# Substitutions in a minibinder against MsrB

The surface covered by the binder on peptide methionine sulfoxide reductase MsrB was made up mostly of loops, with a few residues from β-strands, and it mixed aromatic, polar and charged side chains. The binder was a helical protein of 75 residues. All structures and binding outcomes here were computed rather than measured, so experiments might give different answers.

Target sequence: MPKIVKKEPKFVEQSGKKVTKSDEQWREQLSDEEFRVCREQGTEPPFSGKLLHNKETGVYACTCCNAPLFISDNKYDSGCGWPSFDAPLNNEAIRYLEDLSHGMVRTEIRCASCDSHLGHVFEDGPKTTGERYCVNSVSLIFNKSDE

Starting binder sequence: SLAERIKNEAKPAYLPLGYSIESAAKQIKEKYERLGLVPKEDVERYLEEAEREMEEYRRRMEEEYERRFKRRRRQ

This is the structural model for those sequences.
Amino acid sequence: MPKIVKKEPKFVEQSGKKVTKSDEQWREQLSDEEFRVCREQGTEPPFSGKLLHNKETGVYACTCCNAPLFISDNKYDSGCGWPSFDAPLNNEAIRYLEDLSHGMVRTEIRCASCDSHLGHVFEDGPKTTGERYCVNSVSLIFNKSDE
Amino acid sequence: SLAERIKNEAKPAYLPLGYSIESAAKQIKEKYERLGLVPKEDVERYLEEAEREMEEYRRRMEEEYERRFKRRRRQ
């Protein structure tokens, strides 16, 4: 009879590369505001972000680990005060967690590679996907494409 | 005080990411109306004041964005 039962199966459904650093290492790399938002789940003030109105063609990558997260084709103006996308770059870019803070039920989104806080995803997005990924500009670096 | 608490919850610094001013104000209104600690008209008045302040904040931030990111001057 084959051995079927394993000690606590490890259900890690994340694929792709992981970047792990201590909080001290992240503090050395990041500005105070970047650390507050990316590593301590802070939120930039609405309408303040550098990338809010960016319409250039290119790739939005994680501020912490430079993993690609979104592309400009999926960015749209939602009017909510933060950069908004209707889809991530692919199925492996984003990690999703339930967030019950502020007496609300929201879905937090994080960089799947380094666990950086990005923002939240909502189901009131445009007809293309029905989804609205609402992301702090501080959590993103924009790499402009000439193409 | 309760009035100060209600106003602070509606300030831009406390707006939850991804929520509009209107949706945040609606949730605050429902919370304090359910608690019954102040008259409903007072809660609504405080929130209307906060919504006006947030609209002005939005306009100032859009003007600042133009100054910082689109209308740079090299002098």
């Amino acid at each position: 009879m084959p051995k079927i039962v394993k000690k606590e199966p490890k259900f890690v459904e994340q694929s792709g590369k992981k970047v792990t650093k201590s909080d001290e290492q992240w503090r050395e790399q990041l500005s105070d505001e970047e650390f507050r938002v990316c590593r301590e789940q802070g939120t930039e003030p609405p309408f303040s972000g550098k990338l809010l109105h960016n319409k250039e063609t290119g790739v939005y990558a994680c501020t912490c680990c430079n993993a690609p997260l979104f592309i400009s084709d999926n960015k749209y103006d939602s009017g909510c005060g933060w950069p908004s996308f209707d889809a991530p770059l692919n199925n492996e870019a984003i990690r999703y967690l339930e967030d019950l803070s502020h007496g609300m039920v929201r879905t937090e989104i994080r960089c799947a590679s380094c666990d950086s806080h990005l923002g939240h995803v909502f189901e009131d997005g445009p007809k293309t996907t029905g989804e609205r990924y609402c992301v702090n500009s501080v959590s993103l670096i924009f790499n402009k494409s000439d193409e | 005080s309760l009035a100060e608490r209600i106003k602070n919850e509606a300030k831009p610094a406390y707006l939850p990411l991804g929520y509009s001013i209107e949706s945040a104000a609606k949730q605050i209104k429902e919370k304090y109306e359910r608690l019954g600690l102040v008259p409903k008209e007072d809660v609504e008045r405080y929130l209307e004041e906060a919504e006006r302040e947030m609209e002005e904040y939005r306009r100032r931030m859009e003007e600042e964005y133009e100054r910082r990111f689109k209308r740079r001057r090299r002098q």

Design 1. The F69H form of the binder was predicted to grip the target about as tightly as the starting sequence. The substitution exchanged one ring for a smaller, more polar one in the third helix. Neither version settled into a reliable position on the target, so there were no contacts to compare, and the starting sequence was retained.

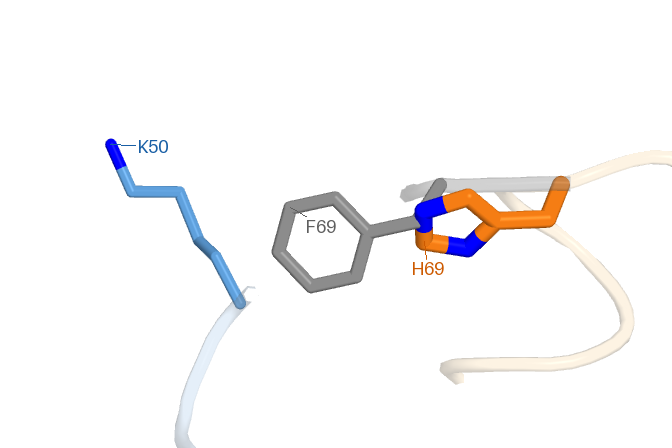
F69H is shown near target Lys50, with the old side chain gray, the new one orange and the target's residues blue. Only one of the repeated predictions is pictured each time, with dashes for its possible hydrogen bonds; the discussion ignores those that don't recur across predictions.

Design 2. With M61Y, the binder was predicted to bind more loosely. A flexible methionine in the third helix became a bulkier, stiffer tyrosine. The binding position remained uncertain, which left the decline without a structural explanation.

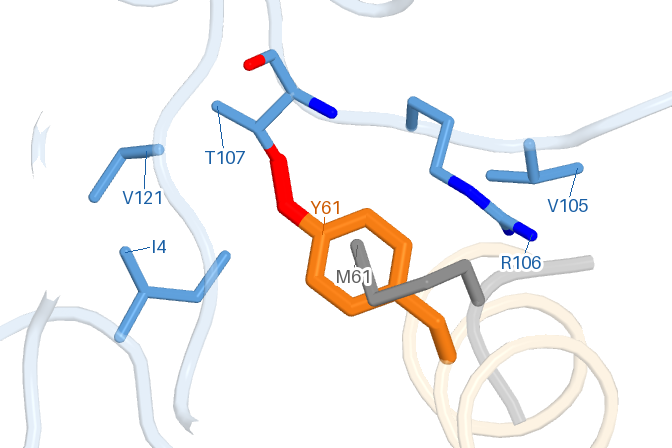
M61Y is shown with the old binder laid onto the new pose, near target Ile4, Val105, Arg106, Thr107 and Val121.

Design 3. Relative to the starting sequence, P16E greatly strengthened the predicted association. The binder now took up a well-defined position, yet its Glu16, in the first helix, only grazed target Trp82. So slight a contact hardly accounted for the gain. Proline lacks a backbone NH and restricts the chain, so its removal may have let this helix and the following loop fit the target. This became the best design so far.

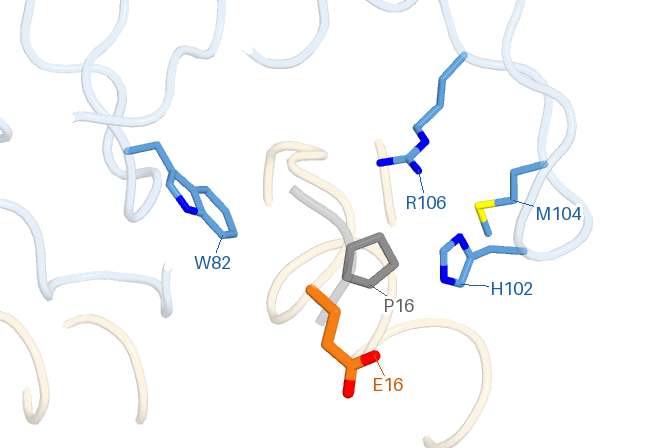
P16E is shown with target Trp82, His102, Met104 and Arg106.

Design 4. F69Y left the predicted affinity essentially level. Binder Phe69 had rested against target Lys50, and tyrosine kept that contact while adding a hydrogen bond to the backbone of target Ser48. A hydrogen bond at an exposed site replaces bonds to water, which may explain the lack of a net gain. The substitution was not kept at this stage.

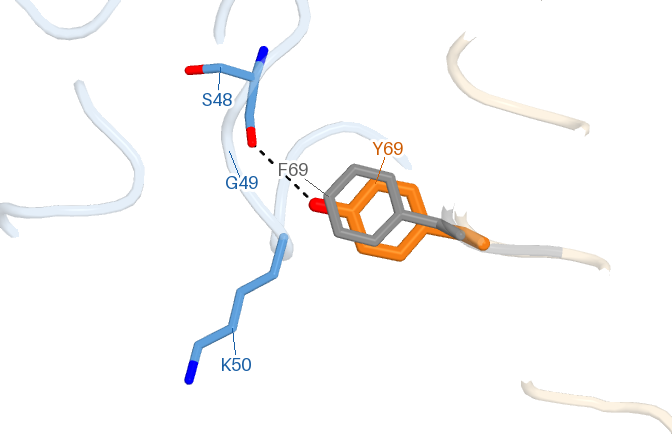
F69Y is shown with target Ser48, Gly49 and Lys50.

Design 5. The S20T/E66D/F69Y form was predicted to grip the target more tightly. In the binder's loop, Ser20 had hydrogen-bonded to target Asp124, whereas Thr20, with its extra methyl group, lay against target Arg132. Position 66 made no lasting contact as either acid. Tyr69 again bonded to the Ser48 backbone and lay against Gly49 and Lys50. Elsewhere, binder Tyr14 reached target Phe47 and binder Arg58 formed a hydrogen bond to the backbone of target Gly79, while binder Ala13 left target Met104. F69Y alone had been neutral, but the gain could not be assigned to any one substitution. All three were carried forward.

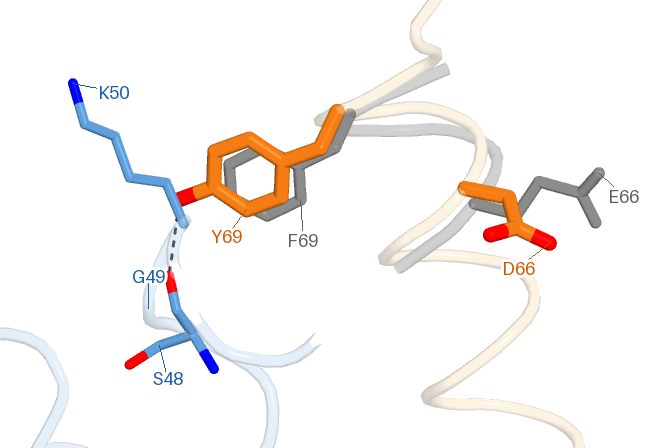
F69Y and E66D are shown with target Ser48, Gly49 and Lys50.

Design 6. Once S23G/Y57L/R58M was introduced, the modelled binding became far looser. Glycine at position 23, in the second helix, could not reproduce the serine's hydrogen bond to target Asp124. In the third helix, Leu57 lost the tyrosine's contact with target Phe47, and Met58 touched Phe47 and Cys80 but gave up the arginine's hold on Gly79. Binder Tyr14 and Thr20 also lost contacts, and new ones from Met61 to target Pro46 and Tyr65 to target Ser48 evidently did not compensate. This design alone could not show which substitution was responsible.

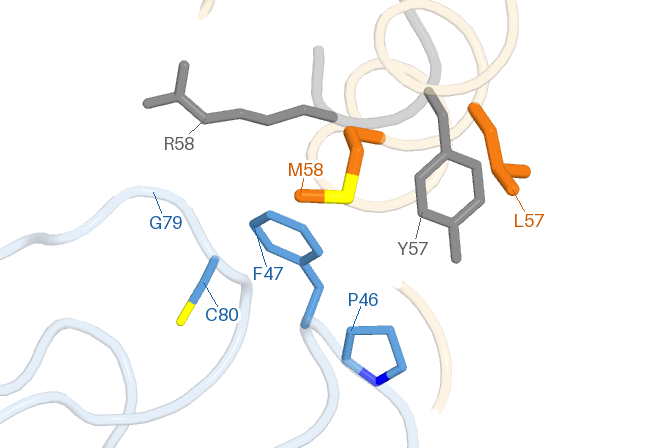
R58M and Y57L are shown with target Pro46, Phe47, Gly79 and Cys80.

Design 7. Relative to the best design so far, R58K greatly weakened the predicted association. Lysine preserved the positive charge and still touched target Phe47, but it neither lay against Gly79 nor bonded to its backbone. Binder Tyr14 and Tyr65 also came away from Phe47, and Tyr65 lost its hydrogen bond to the backbone of target Gly49. Charge alone was apparently insufficient, and the longer reach and flat guanidinium group of arginine probably mattered.

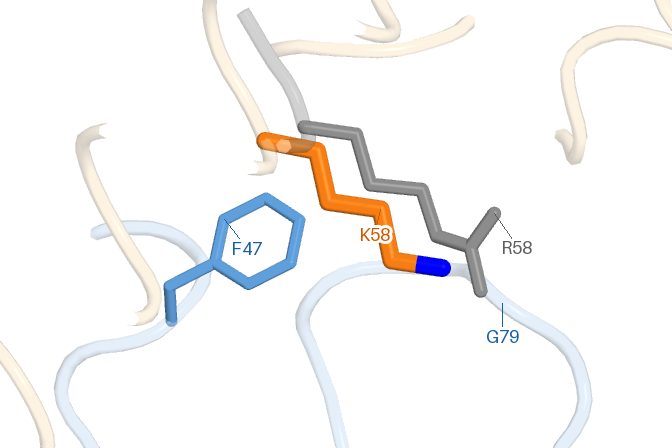
R58K is shown with target Phe47 and Gly79.

Design 8. E16K lowered the predicted affinity. Both side chains merely brushed target Thr43 and Trp82, although the more distant bond between binder Arg58 and target Gly79 disappeared. The direct contacts did not explain the result. Since lysine also avoids the constraints of proline, glutamate may have contributed something further, perhaps its negative charge.

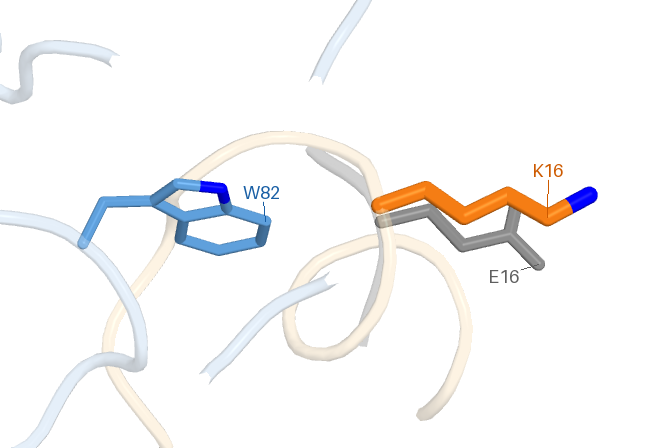
E16K is shown with target Trp82.

Design 9. The L15R/E62Y/Y65Q form was predicted to grip the target far less tightly, and it had no well-defined position. Binder Leu15 had been only at the fringe of target Pro46 and Trp82, but the other two residues had been closely engaged. Glu62 had touched target Phe47 and hydrogen-bonded to His53. Tyr65 had laid its ring against Phe47, Leu52 and His53 and bonded to the backbone of Gly49 and Lys50. Losing these third-helix contacts was a plausible cause, though the substitutions were not tested separately.

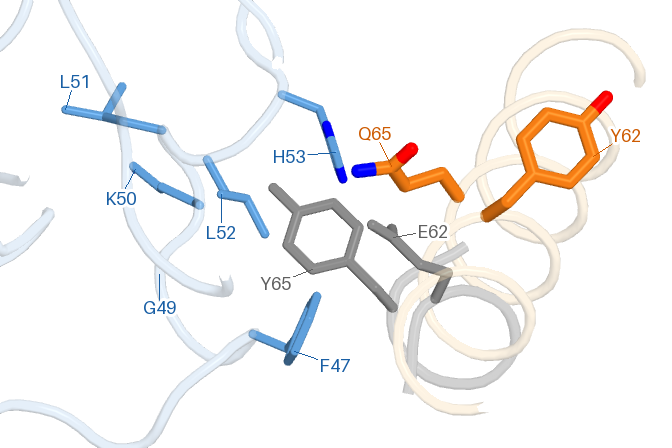
Y65Q and E62Y are shown with the variant laid onto the earlier design's pose, beside target Phe47, Gly49, Lys50, Leu51, Leu52 and His53.

Design 10. With Y19D/E62G/R68E, the binder was expected to bind far more loosely, and its placement again became uncertain. Tyr19 in the binder's loop had covered target Met104, Arg106 and Phe122, a broad patch that a short, charged aspartate would suit poorly. Glycine removed the side chain that had met Phe47 and His53, and R68E reversed a charge at the edge of the interface. Any of the three could have contributed.

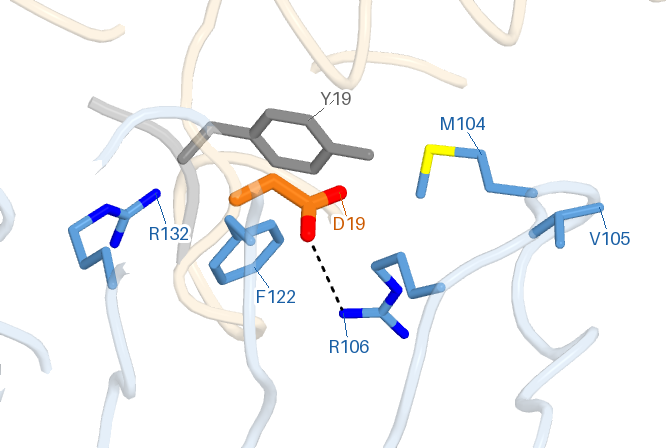
Y19D is shown with target Met104, Val105, Arg106, Phe122 and Arg132.

Design 11. Relative to the best design so far, Y57L did not appreciably alter the predicted association. Leucine lost the tyrosine's contact with target Phe47, as it had in design 6. That contact therefore seemed dispensable, perhaps because several other binder residues surrounded the same ring. Tyr57 was retained.

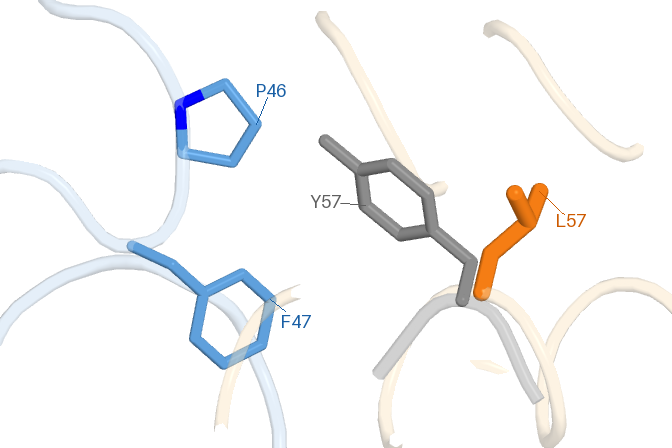
Y57L is shown with target Pro46 and Phe47.

Design 12. R58M sent the predicted affinity sharply down. Methionine kept the contact with target Phe47 but lost the one with Gly79, to whose backbone its side chain could not donate a hydrogen bond. Binder Tyr14, Thr20 and Ser23 also lost their links to Phe47, Arg132 and Asp124, respectively. This substitution was thus enough to produce a large loss like that of design 6. Together with R58K, it suggested that Arg58 helped to seat the whole binder.

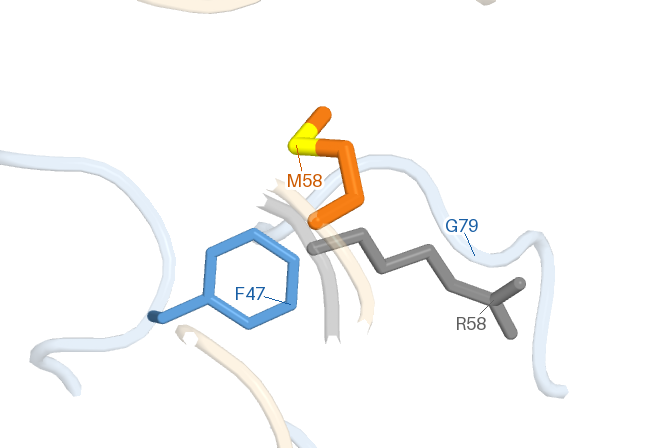
R58M is shown with target Phe47 and Gly79.

Design 13. The R68Q form was predicted to grip the target less tightly. Arg68, in the binder's third helix, had only skimmed target Phe47 and Ser48, and glutamine made no persistent contact. The bond from binder Arg58 to target Gly79 was also lost. The effect may have been indirect, since the contacts at position 68 were too slight to explain it.

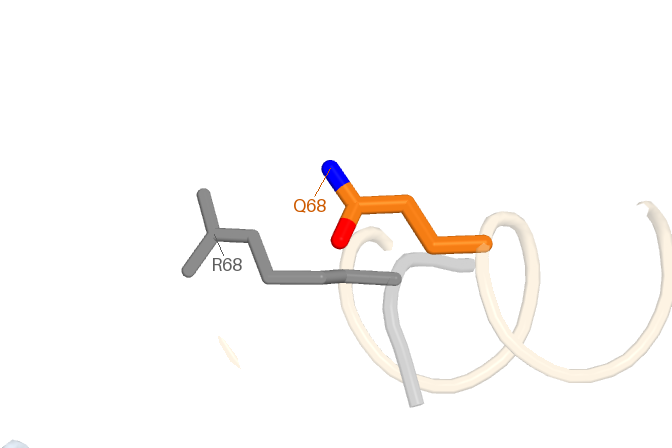
R68Q is shown with the old binder laid onto the new pose, with no target residue close enough to be drawn.

Design 14. Once P12F was introduced, the modelled binding became tighter. Pro12 in the first helix had made no lasting contact, whereas phenylalanine reached target His102. Pairing the two rings probably buried additional surface, and removing the proline may also have helped the helix. The gain came despite binder Tyr65 losing its contact with target Phe47, and the substitution was carried forward.

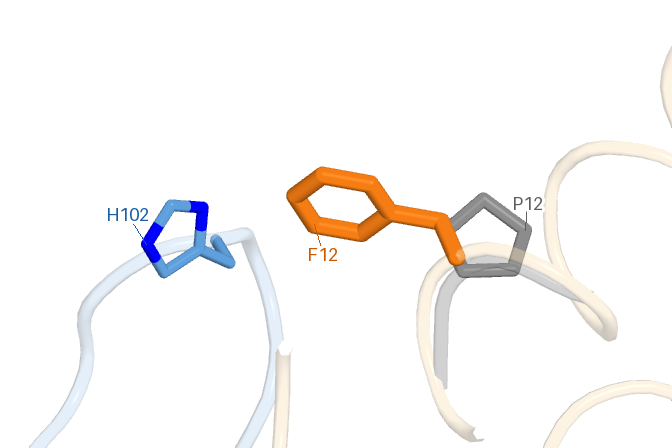
P12F is shown with target His102.

Design 15. Relative to the best design so far, L15Y/T20W/M61K greatly weakened the predicted association and left no reliable binding position. Tyrosine enlarged the peripheral Leu15, tryptophan replaced the compact Thr20 beside target Arg132, and lysine put a charge where Met61 had rested on target Phe47. Crowding and the loss of nonpolar contact were both possible causes, but they could not be separated.

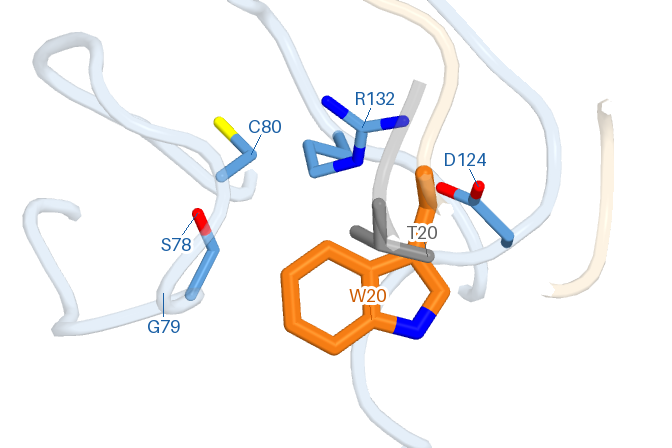
T20W is shown with target Ser78, Gly79, Cys80, Asp124 and Arg132.

Design 16. T20E reduced the predicted affinity. Glutamate kept the threonine's contact with target Arg132 and added a salt bridge to it, but it also brought a negative charge close to target Asp124. Binder Tyr14 lost its contact with target Phe47 as well. Repulsion from Asp124 probably outweighed the new ion pair, so Thr20 was retained.

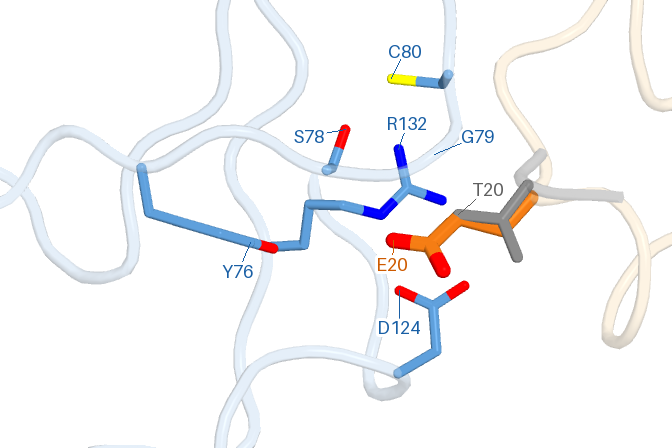
T20E is shown with target Tyr76, Ser78, Gly79, Cys80, Asp124 and Arg132.

The best design overall was design 14, which carried P12F/P16E/S20T/E66D/F69Y. It had a confidently modelled interface and was predicted to bind far more tightly than the starting sequence.

Final binder sequence: SLAERIKNEAKFAYLELGYTIESAAKQIKEKYERLGLVPKEDVERYLEEAEREMEEYRRRMEEEYDRRYKRRRRQ

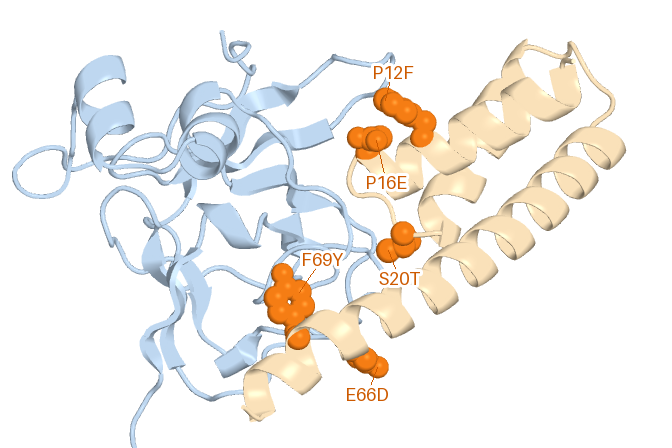
The whole final complex is shown with the target pale blue, the binder pale orange and the side chains that differ from the start as orange spheres.

The predictions favored a binder that held two regions of MsrB. In the first, the third helix surrounded target Phe47 with Tyr57, Arg58, Met61 and Glu62, joined by Tyr14 from the first helix. Arginine at position 58, reaching to target Gly79, was the clearest requirement, although its hydrogen bond there was not evident in the final model. Glu62 bonded to target His53, and tyrosines at 65 and 69 combined ring contacts with hydrogen bonds to the target backbone from Ser48 to Lys50. Positions 62 and 65 were changed only in combinations, while Tyr57 and the hydroxyl of Tyr69 each mattered little alone.

In the second region, the predictions favored an aromatic ring at binder position 12 against target His102, and a small, uncharged residue at 20 near Arg132 and Asp124. Leu17 and Tyr19 covered target Met104, Arg106 and Phe122 between them, the backbone of Leu17 and Gly18 bonded to Arg106 and Arg132, and Ser23 bonded to Asp124. Glu16 and Arg68 were preferred despite their slight contacts. The choices to avoid were proline or lysine at 16, glutamate at 20, lysine or methionine at 58, and glutamine at 68.